The target is a copper-binding protein from Polynucleobacter, or possibly one domain of it.

Target sequence: MKKFVFGILFLITSLSWAAPDWTKAQIVKVEPERHRIVLKHERIQSIDMDAMTMLFDTAPKLNLKGYKAGDQVRFQVKISDGALEVVALEKAP

The binder is a nanobody of 113 residues, and its three variable loops are CDR1, CDR2 and CDR3.

Starting binder sequence: EVQLVESGGGVVQPGGSLRLSCVASRITVSEYQMAWYRQTPGNQRDWLATIIPDGNTAYADSVKGRFTVSRDNAKNTVYLQMNSLRPEDTALYYCRDDDDDYWGQGTLVTVSS

Computed backbone of the complex, before any changes:
Amino acid sequence: MKKFVFGILFLITSLSWAAPDWTKAQIVKVEPERHRIVLKHERIQSIDMDAMTMLFDTAPKLNLKGYKAGDQVRFQVKISDGALEVVALEKAP
Amino acid sequence: EVQLVESGGGVVQPGGSLRLSCVASRITVSEYQMAWYRQTPGNQRDWLATIIPDGNTAYADSVKGRFTVSRDNAKNTVYLQMNSLRPEDTALYYCRDDDDDYWGQGTLVTVSS
């Protein structure tokens, strides 16, 4: 450990690496065949994006079947080679 | 069909400013998610900025604080104000209608000392 780890104190289960950021959202629309999703999302901390309703491209390997408008979800975004994509999506408990 | 025409590109020195315009037809820009991207040869298009119907905006870290997306609904036009330009900003700049996945043909920005 170093003091820097405590300066970025995650909850009790923190590892020495920063945990992935999950963002809560409600699905507004899903276009599985186009790899796109519309999310009414809370603030995305990892990219400092305010809460809004926005269309996102999704990673091609992400399976959007089983999701529909109205679903409460958590998601992660990544900027990979300049592209902003949803790379993880799961239903919220 | 949707038509997006970008303009305002040119050659500028580092530290300079340019304003790009994207004039739309067959859609009302205030009702759609509109975005700016840029592309260098051999690379994918990079997302830069988005403006949504409510007027909220979002920016990539590489341009946050230097670029501003806005729109003029009376002119059906989306703008990208680019300040503090750097040689790394040299690219072909595209306007996108995110909802319809329609792209303009781009406008070239060259930043050179």

Residues are counted sequentially along each chain. The target site combines strands carrying Arg36, the stretch from Met52 to Asp57, Ala83 and Leu84 with loops holding Ile47 to Ala51, Asp81 and Gly82. Arg34 sits in a helix. It is a mixed surface: greasy methionines and leucines, acidic aspartates, and two arginines.

In the starting model, CDR2 lies over the methionines, CDR3 lies near Arg36 and Asp57, and Gln33 in CDR1 hydrogen-bonds to the backbone of Leu55. Framework residues Asp46, Trp47 and Lys64 reach the loops. Everything here about structure and binding is computed, not measured. The starting binder is the first running best.

Problem: Binder Thr50, in CDR2, rests against target Met54. What does the mutation threonine 50 to isoleucine do?

Solution: Predicted binding is essentially unchanged, so the running best stays. The model cannot place this candidate reliably, so its new contacts are unknown. Isoleucine is greasier, which might suit a methionine, but the contacts cannot settle the matter.

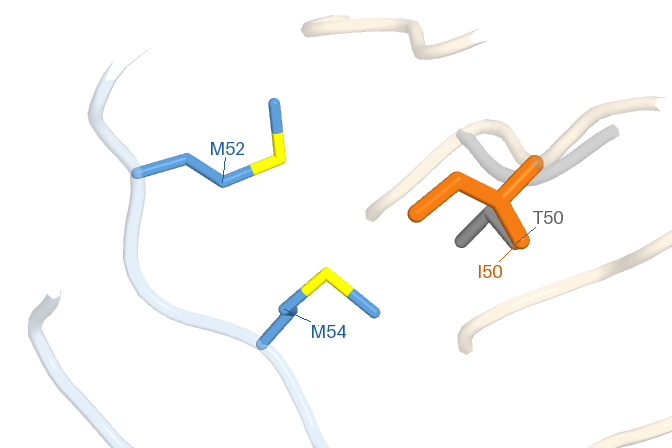
Threonine 50 to isoleucine, with the old side chain gray, the new one orange, and target Met52 and Met54 blue. Dashes in these pictures mark polar contacts in a single prediction; the text follows the consensus of the predictions, so the two can differ.

Problem: This candidate carries two mutations, threonine 57 to tryptophan in CDR2 and arginine 96 to aspartate in CDR3. Thr57 only grazes target Met52. Arg96 forms a salt bridge with target Asp57, although it also sits near the like-charged Arg36. What happens?

Solution: Predicted binding is reduced, and the running best is kept. No trustworthy placement emerges. Aspartate would set a negative charge against Asp57, a likely problem, but the pair cannot be separated.

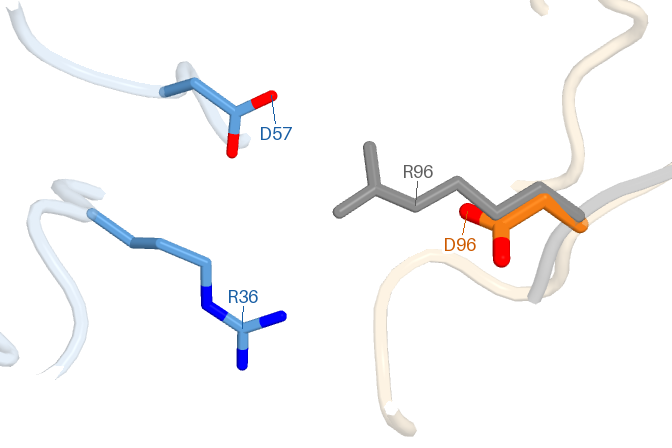
Arginine 96 to aspartate, laid onto the earlier design's pose, with target Arg36 and Asp57.

Problem: Ala58, in CDR2, packs its small side chain against target Met49. How does alanine 58 to leucine fare?

Solution: It fares poorly: predicted binding is reduced and the running best remains. The new contacts are uncertain. Leucine is much larger than alanine, so crowding is a plausible cause.

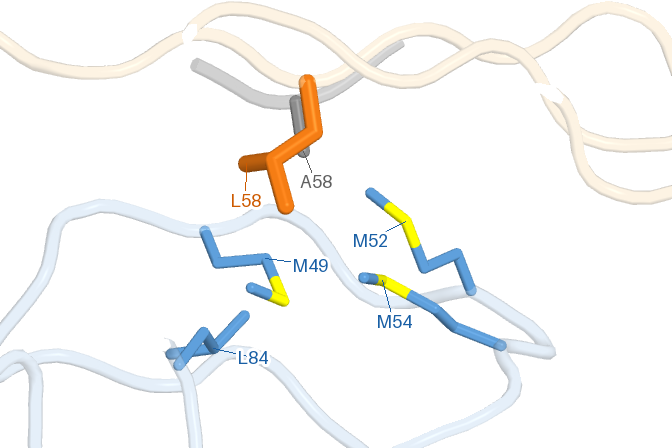
Alanine 58 to leucine, with target Met49, Met52, Met54 and Leu84.

Problem: Asp100, in CDR3, makes only slight contact with target Arg36. What follows from aspartate 100 to glycine?

Solution: Predicted binding is about the same, and the running best does not change. Gly100 lies lightly against Arg34 and Arg36. Elsewhere, Tyr37 now meets Gly82 and Ala83, and Arg45 pairs backbone to backbone with Gly82, while Asp46 leaves Gly82, Lys64 drops its bond to Ile47, and Arg96 is no longer close to Arg36. These gains and losses may roughly cancel.

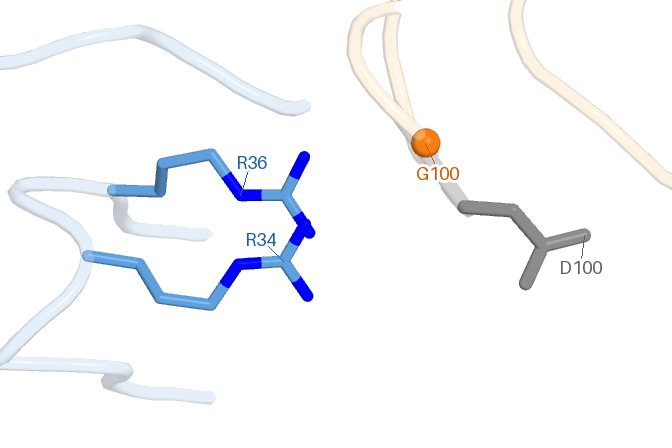
Aspartate 100 to glycine, with target Arg34 and Arg36.

Problem: Two mutations come together: threonine 28 to isoleucine in CDR1 and asparagine 56 to glycine in CDR2. Thr28 has no lasting contact with the target, while Asn56 packs against target Met52. Does the pair matter?

Solution: Hardly, since predicted binding is unchanged within the model's resolution. The running best stands. Ile28 still makes no lasting contact, and Gly56 loses the one to Met52. Perhaps asparagine's contact was worth little, though a compensating effect from position 28 is possible.

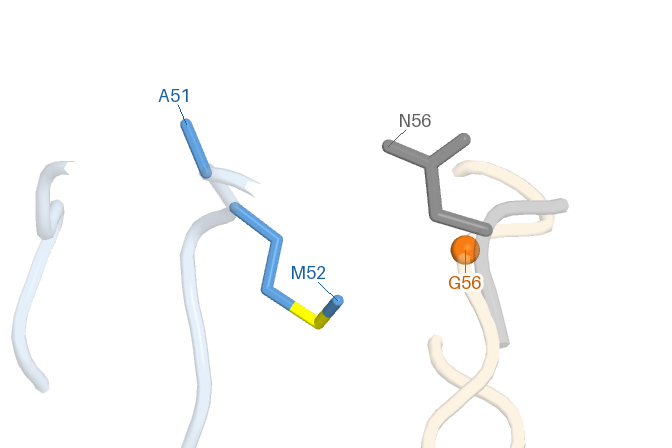
Asparagine 56 to glycine, with target Ala51 and Met52.

Problem: Arg96 still bridges to target Asp57, with Arg36 close by. What if the mutation is arginine 96 to phenylalanine?

Solution: Predicted binding is reduced, so this candidate is set aside. Its contacts cannot be read with confidence. Phenylalanine is large but uncharged, so it cannot form the salt bridge, and that is the likely cost.

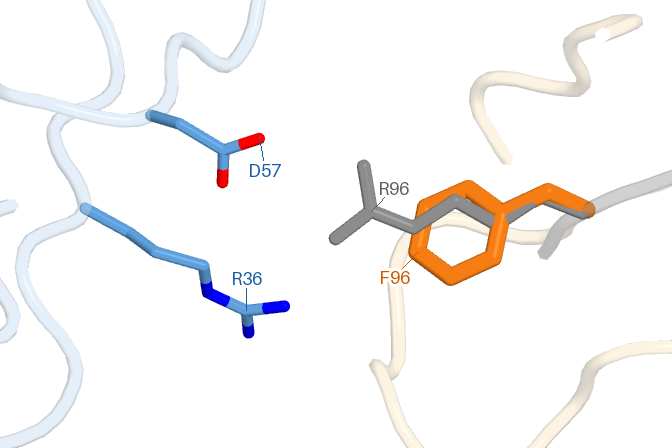
Arginine 96 to phenylalanine, laid onto the earlier design's pose, with target Arg36 and Asp57.

Problem: Asp98, in CDR3, uses its backbone to hydrogen-bond with target Arg36. What does aspartate 98 to leucine do, given that the side chain is not making that bond?

Solution: The side chain matters all the same: predicted binding is reduced, and the running best holds. The interface is not reliably modelled. A greasy side chain may sit badly in this charged neighborhood.

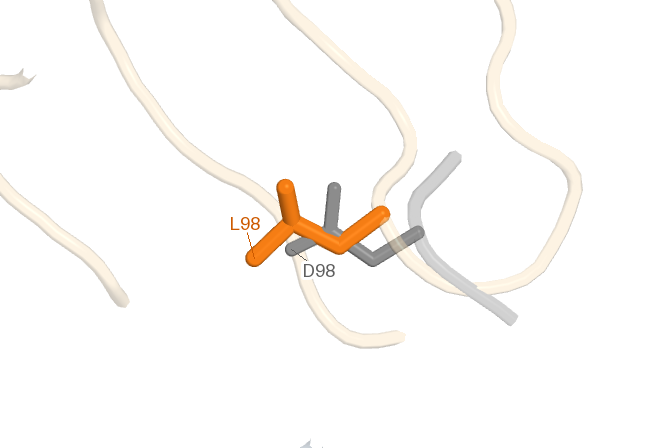
Aspartate 98 to leucine, with no target residue close enough to be drawn.

Problem: Here arginine 96 to glutamine joins aspartate 101 to asparagine, both in CDR3. Arg96 bridges to Asp57 beside Arg36, and Asp101 lightly meets Arg34 and Arg36. Can polar but neutral side chains stand in?

Solution: Not as a pair: predicted binding is reduced and the running best is retained. The model gives no dependable contacts. Both mutations remove a charge facing an opposite one, which may explain the loss, but neither can be blamed alone.

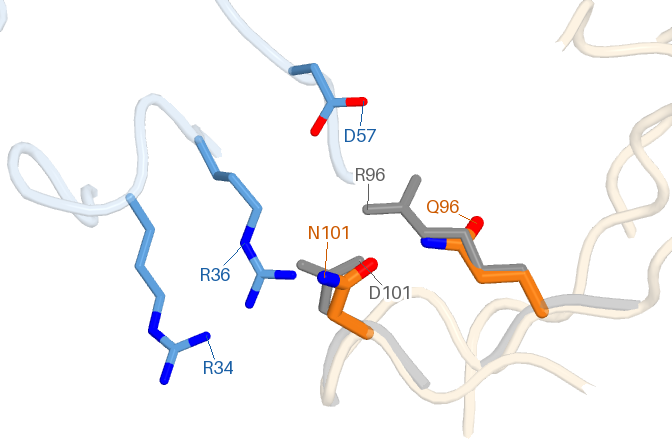
Arginine 96 to glutamine and aspartate 101 to asparagine, laid onto the earlier design's pose, with target Arg34, Arg36 and Asp57.

Problem: Return to Asp98 and its backbone hydrogen bond to Arg36. What does aspartate 98 to glutamine do?

Solution: Predicted binding is improved, and this candidate becomes the running best. Gln98 keeps the backbone bond and also packs against target Leu55, while Arg96 is no longer counted as close to Arg36. Glutamine is longer than aspartate and uncharged, yet still polar, a combination that seems to suit this spot.

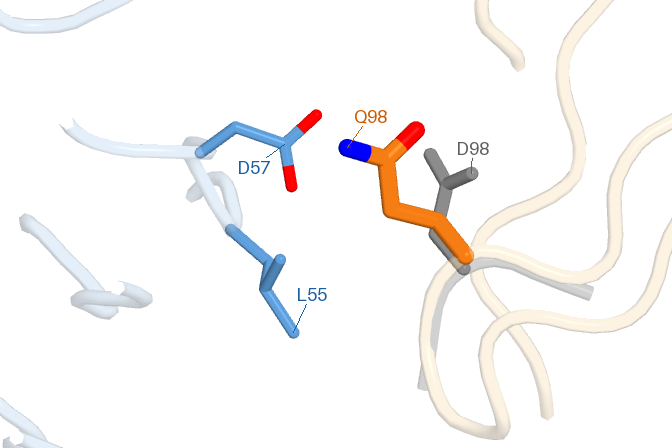
Aspartate 98 to glutamine, with target Leu55 and Asp57.

Problem: Starting from the binder with Gln98, two CDR3 mutations are made: arginine 96 to asparagine and aspartate 100 to glutamate. Arg96 bridges to Asp57, and Asp100 lightly meets Arg34 and Arg36. What is the result?

Solution: Predicted binding is reduced, and the Gln98 binder stays in place. No new contacts can be trusted. Asparagine lacks the positive charge for Asp57, a likely factor, though glutamate 100 may contribute.

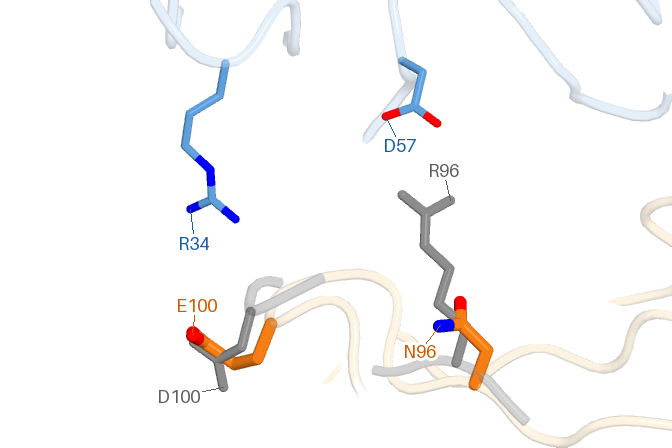
Arginine 96 to asparagine and aspartate 100 to glutamate, with target Arg34 and Asp57.

Problem: Tyr59, at the end of CDR2, just brushes target Ile47. What does losing its hydroxyl do, in tyrosine 59 to phenylalanine?

Solution: Very little. Predicted binding is unchanged, the light contact with Ile47 persists, and the running best stays. The hydroxyl probably does no important work here.

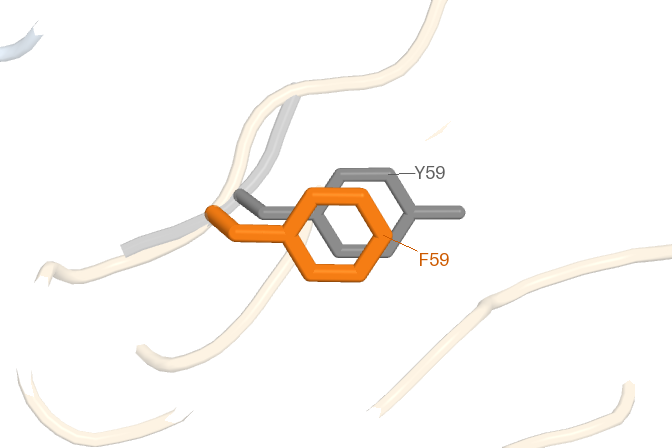
Tyrosine 59 to phenylalanine, with no target residue close enough to be drawn.

Problem: Arg96 keeps its salt bridge with Asp57. What does arginine 96 to glycine do?

Solution: Predicted binding is strongly reduced, and the running best is untouched. The model finds no reliable arrangement. Glycine has no side chain with which to answer Asp57, the most likely reason.

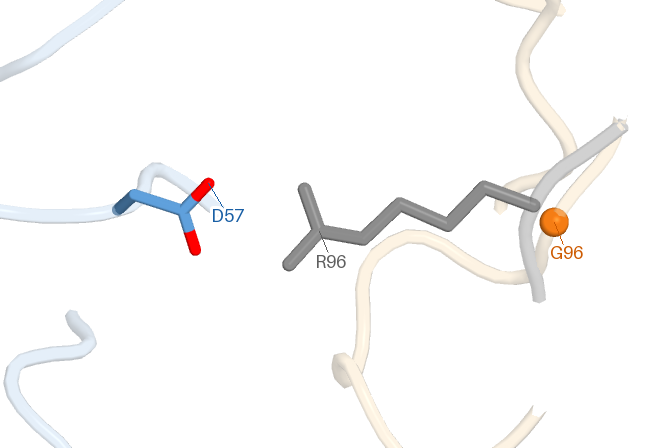
Arginine 96 to glycine, laid onto the earlier design's pose, with target Asp57.

Problem: Asp54, in CDR2, has no lasting contact with the target. Can aspartate 54 to glutamate, which keeps the charge and adds length, make a difference?

Solution: It can: predicted binding is improved, and the binder with Gln98 and Glu54 is the new running best. Glu54 itself still has no lasting contact, but Asn56 now packs against Met52. The contacts explain the gain only weakly.

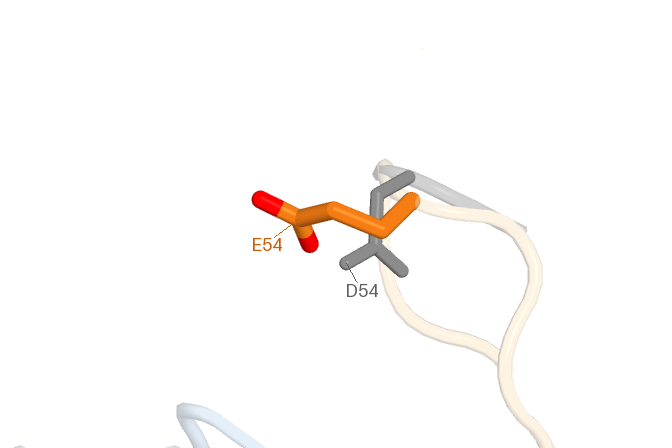
Aspartate 54 to glutamate, with no target residue close enough to be drawn.

Problem: Two CDR2 mutations arrive together: isoleucine 52 to threonine and asparagine 56 to arginine. Both old residues pack against target Met52. What changes?

Solution: Predicted binding is improved, and both mutations are carried forward. Arg56 forms a salt bridge with target Asp50, hydrogen-bonds to the backbone of Ala51 and still packs on Met52. Thr52 touches Met52 and Thr53 only lightly. Asp99 gains a backbone hydrogen bond to Arg34, while Gln44 leaves Asp81. The new charge pairing probably helps, but the two mutations are not tested apart.

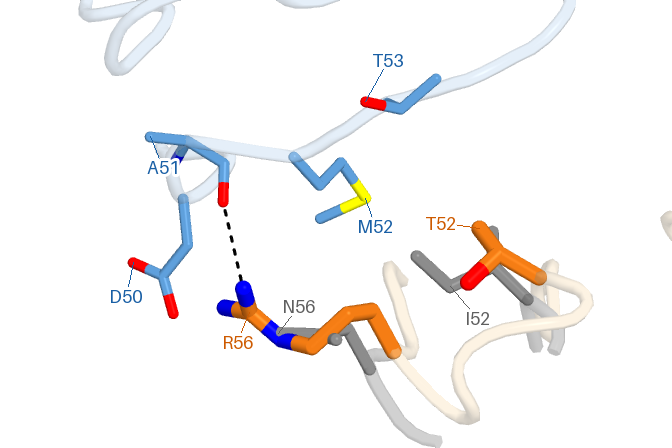
Isoleucine 52 to threonine and asparagine 56 to arginine, with target Asp50, Ala51, Met52 and Thr53.

Problem: With Arg56 now in place, is Arg96 still needed? It bridges to Asp57 and lies near Arg36. The mutation is arginine 96 to valine.

Solution: It appears so, because predicted binding is strongly reduced. The running best remains, and the candidate's contacts are unresolved. Valine is greasy and neutral, so it cannot pair with Asp57.

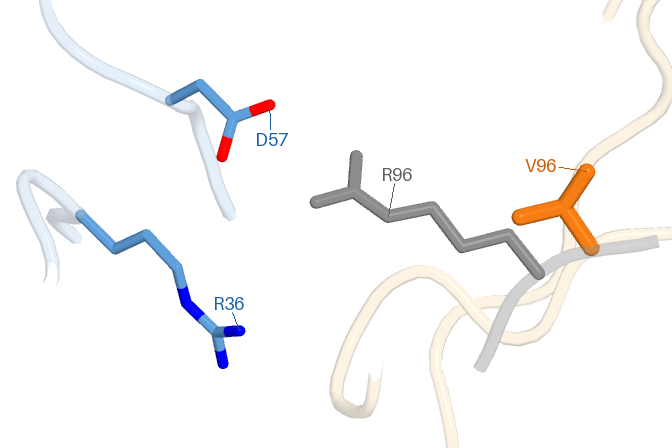
Arginine 96 to valine, with target Arg36 and Asp57.

Problem: Next come alanine 58 to proline and arginine 96 to asparagine. Ala58 packs against Met49, and Arg96 bridges to Asp57 near Arg36. What does the pair do?

Solution: Predicted binding drops sharply, and the running best is kept. The pose is too uncertain to read. Losing the charge at position 96 is a likely contributor, but proline's share is unknown.

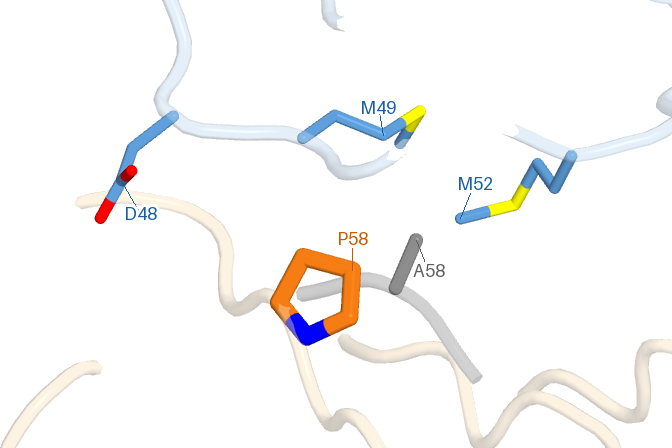
Alanine 58 to proline, with target Asp48, Met49 and Met52.

Problem: Gln33, in CDR1, hydrogen-bonds to the backbone of Leu55 and packs on that residue, while Thr52 lightly meets Met52 and Thr53. What follows from glutamine 33 to leucine with threonine 52 to aspartate?

Solution: Predicted binding is strongly reduced, so the running best stays. No contacts can be assigned with confidence. Leucine's side chain cannot hydrogen-bond as glutamine's does, a plausible loss, though aspartate 52 may share the blame.

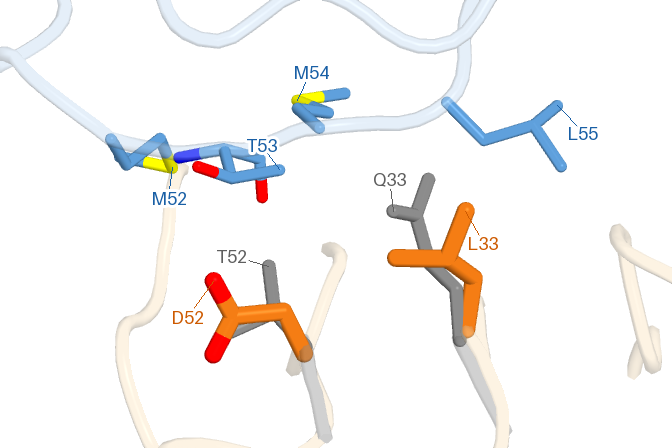
Glutamine 33 to leucine and threonine 52 to aspartate, laid onto the earlier design's pose, with target Met52, Thr53, Met54 and Leu55.

Problem: Gln98 bonds to Arg36 through its backbone and packs on Leu55. Does it still matter in the current binder? The mutation is glutamine 98 to aspartate.

Solution: Yes: predicted binding is reduced, and Gln98 stays. Asp98 keeps the backbone bond but loses Leu55. The shorter, charged side chain is probably the poorer partner for that leucine.

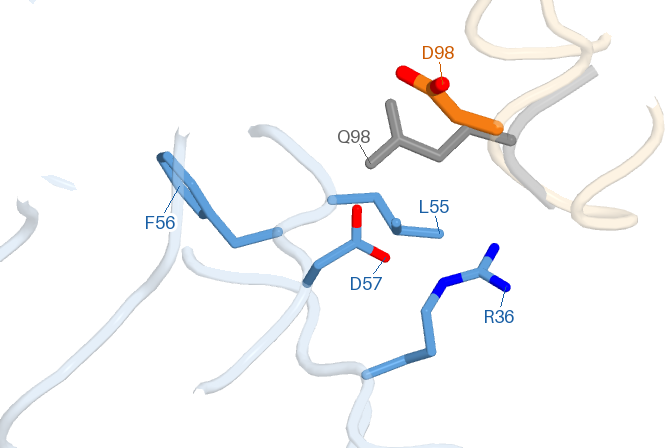
Glutamine 98 to aspartate, with target Arg36, Leu55, Phe56 and Asp57.

Problem: Glu54 now lightly meets target Thr53. What does glutamate 54 to threonine do?

Solution: Predicted binding is reduced, and the running best keeps Glu54. Thr54 has no lasting contact, although Lys64 gains a hydrogen bond to the backbone of Ile47. Losing the long acidic side chain may be the cost, but the contacts offer only a partial explanation.

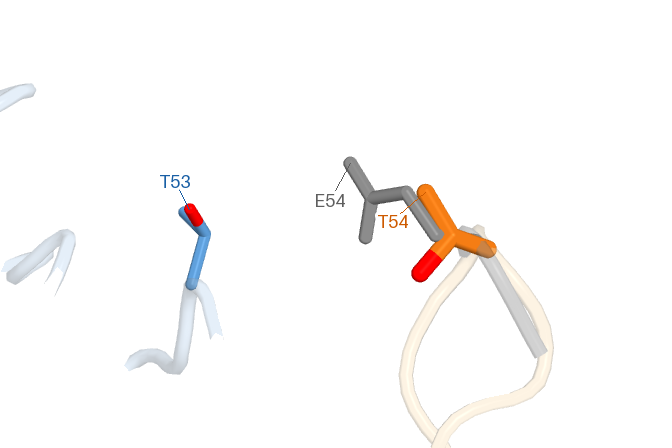
Glutamate 54 to threonine, with target Thr53.

The overall best therefore carries Thr52, Glu54, Arg56 and Gln98. Its predicted binding is greatly improved over the starting binder, and its interface is modelled with confidence.

Final binder sequence: EVQLVESGGGVVQPGGSLRLSCVASRITVSEYQMAWYRQTPGNQRDWLATITPEGRTAYADSVKGRFTVSRDNAKNTVYLQMNSLRPEDTALYYCRDQDDDYWGQGTLVTVSS

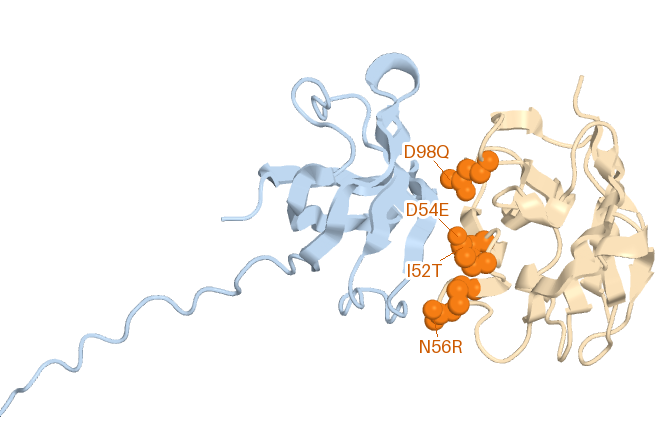
The whole final complex, with the target pale blue, the binder pale orange, and the side chains that differ from the start as orange spheres.

What does this target want from a binder? The predictions most clearly favor arginine at position 96, facing Asp57. Phenylalanine, glycine and valine each reduce predicted binding alone, and aspartate, glutamine and asparagine do so in pairs. Lysine is untested.

At position 98 they favor glutamine, which is polar, neutral and long enough to reach Leu55; aspartate and leucine both do worse. At position 54 they favor glutamate over aspartate or threonine, for reasons the contacts leave open. Arginine 56 offers a positive charge to Asp50, but its benefit is known only together with threonine 52.

Position 58 favors a small residue: leucine hurts alone, while proline is tested only beside a loss at 96. Glutamine 33 looks worth keeping for its bond to Leu55, though its replacement is also tested only in a pair. Lys64, which pairs with Asp48, is never mutated.

Some positions seem tolerant: isoleucine at 50, phenylalanine at 59 and glycine at 100 leave predicted binding about the same. The main things to avoid are removing the positive charge opposite Asp57, adding bulk against Met49, and putting a greasy side chain at position 98.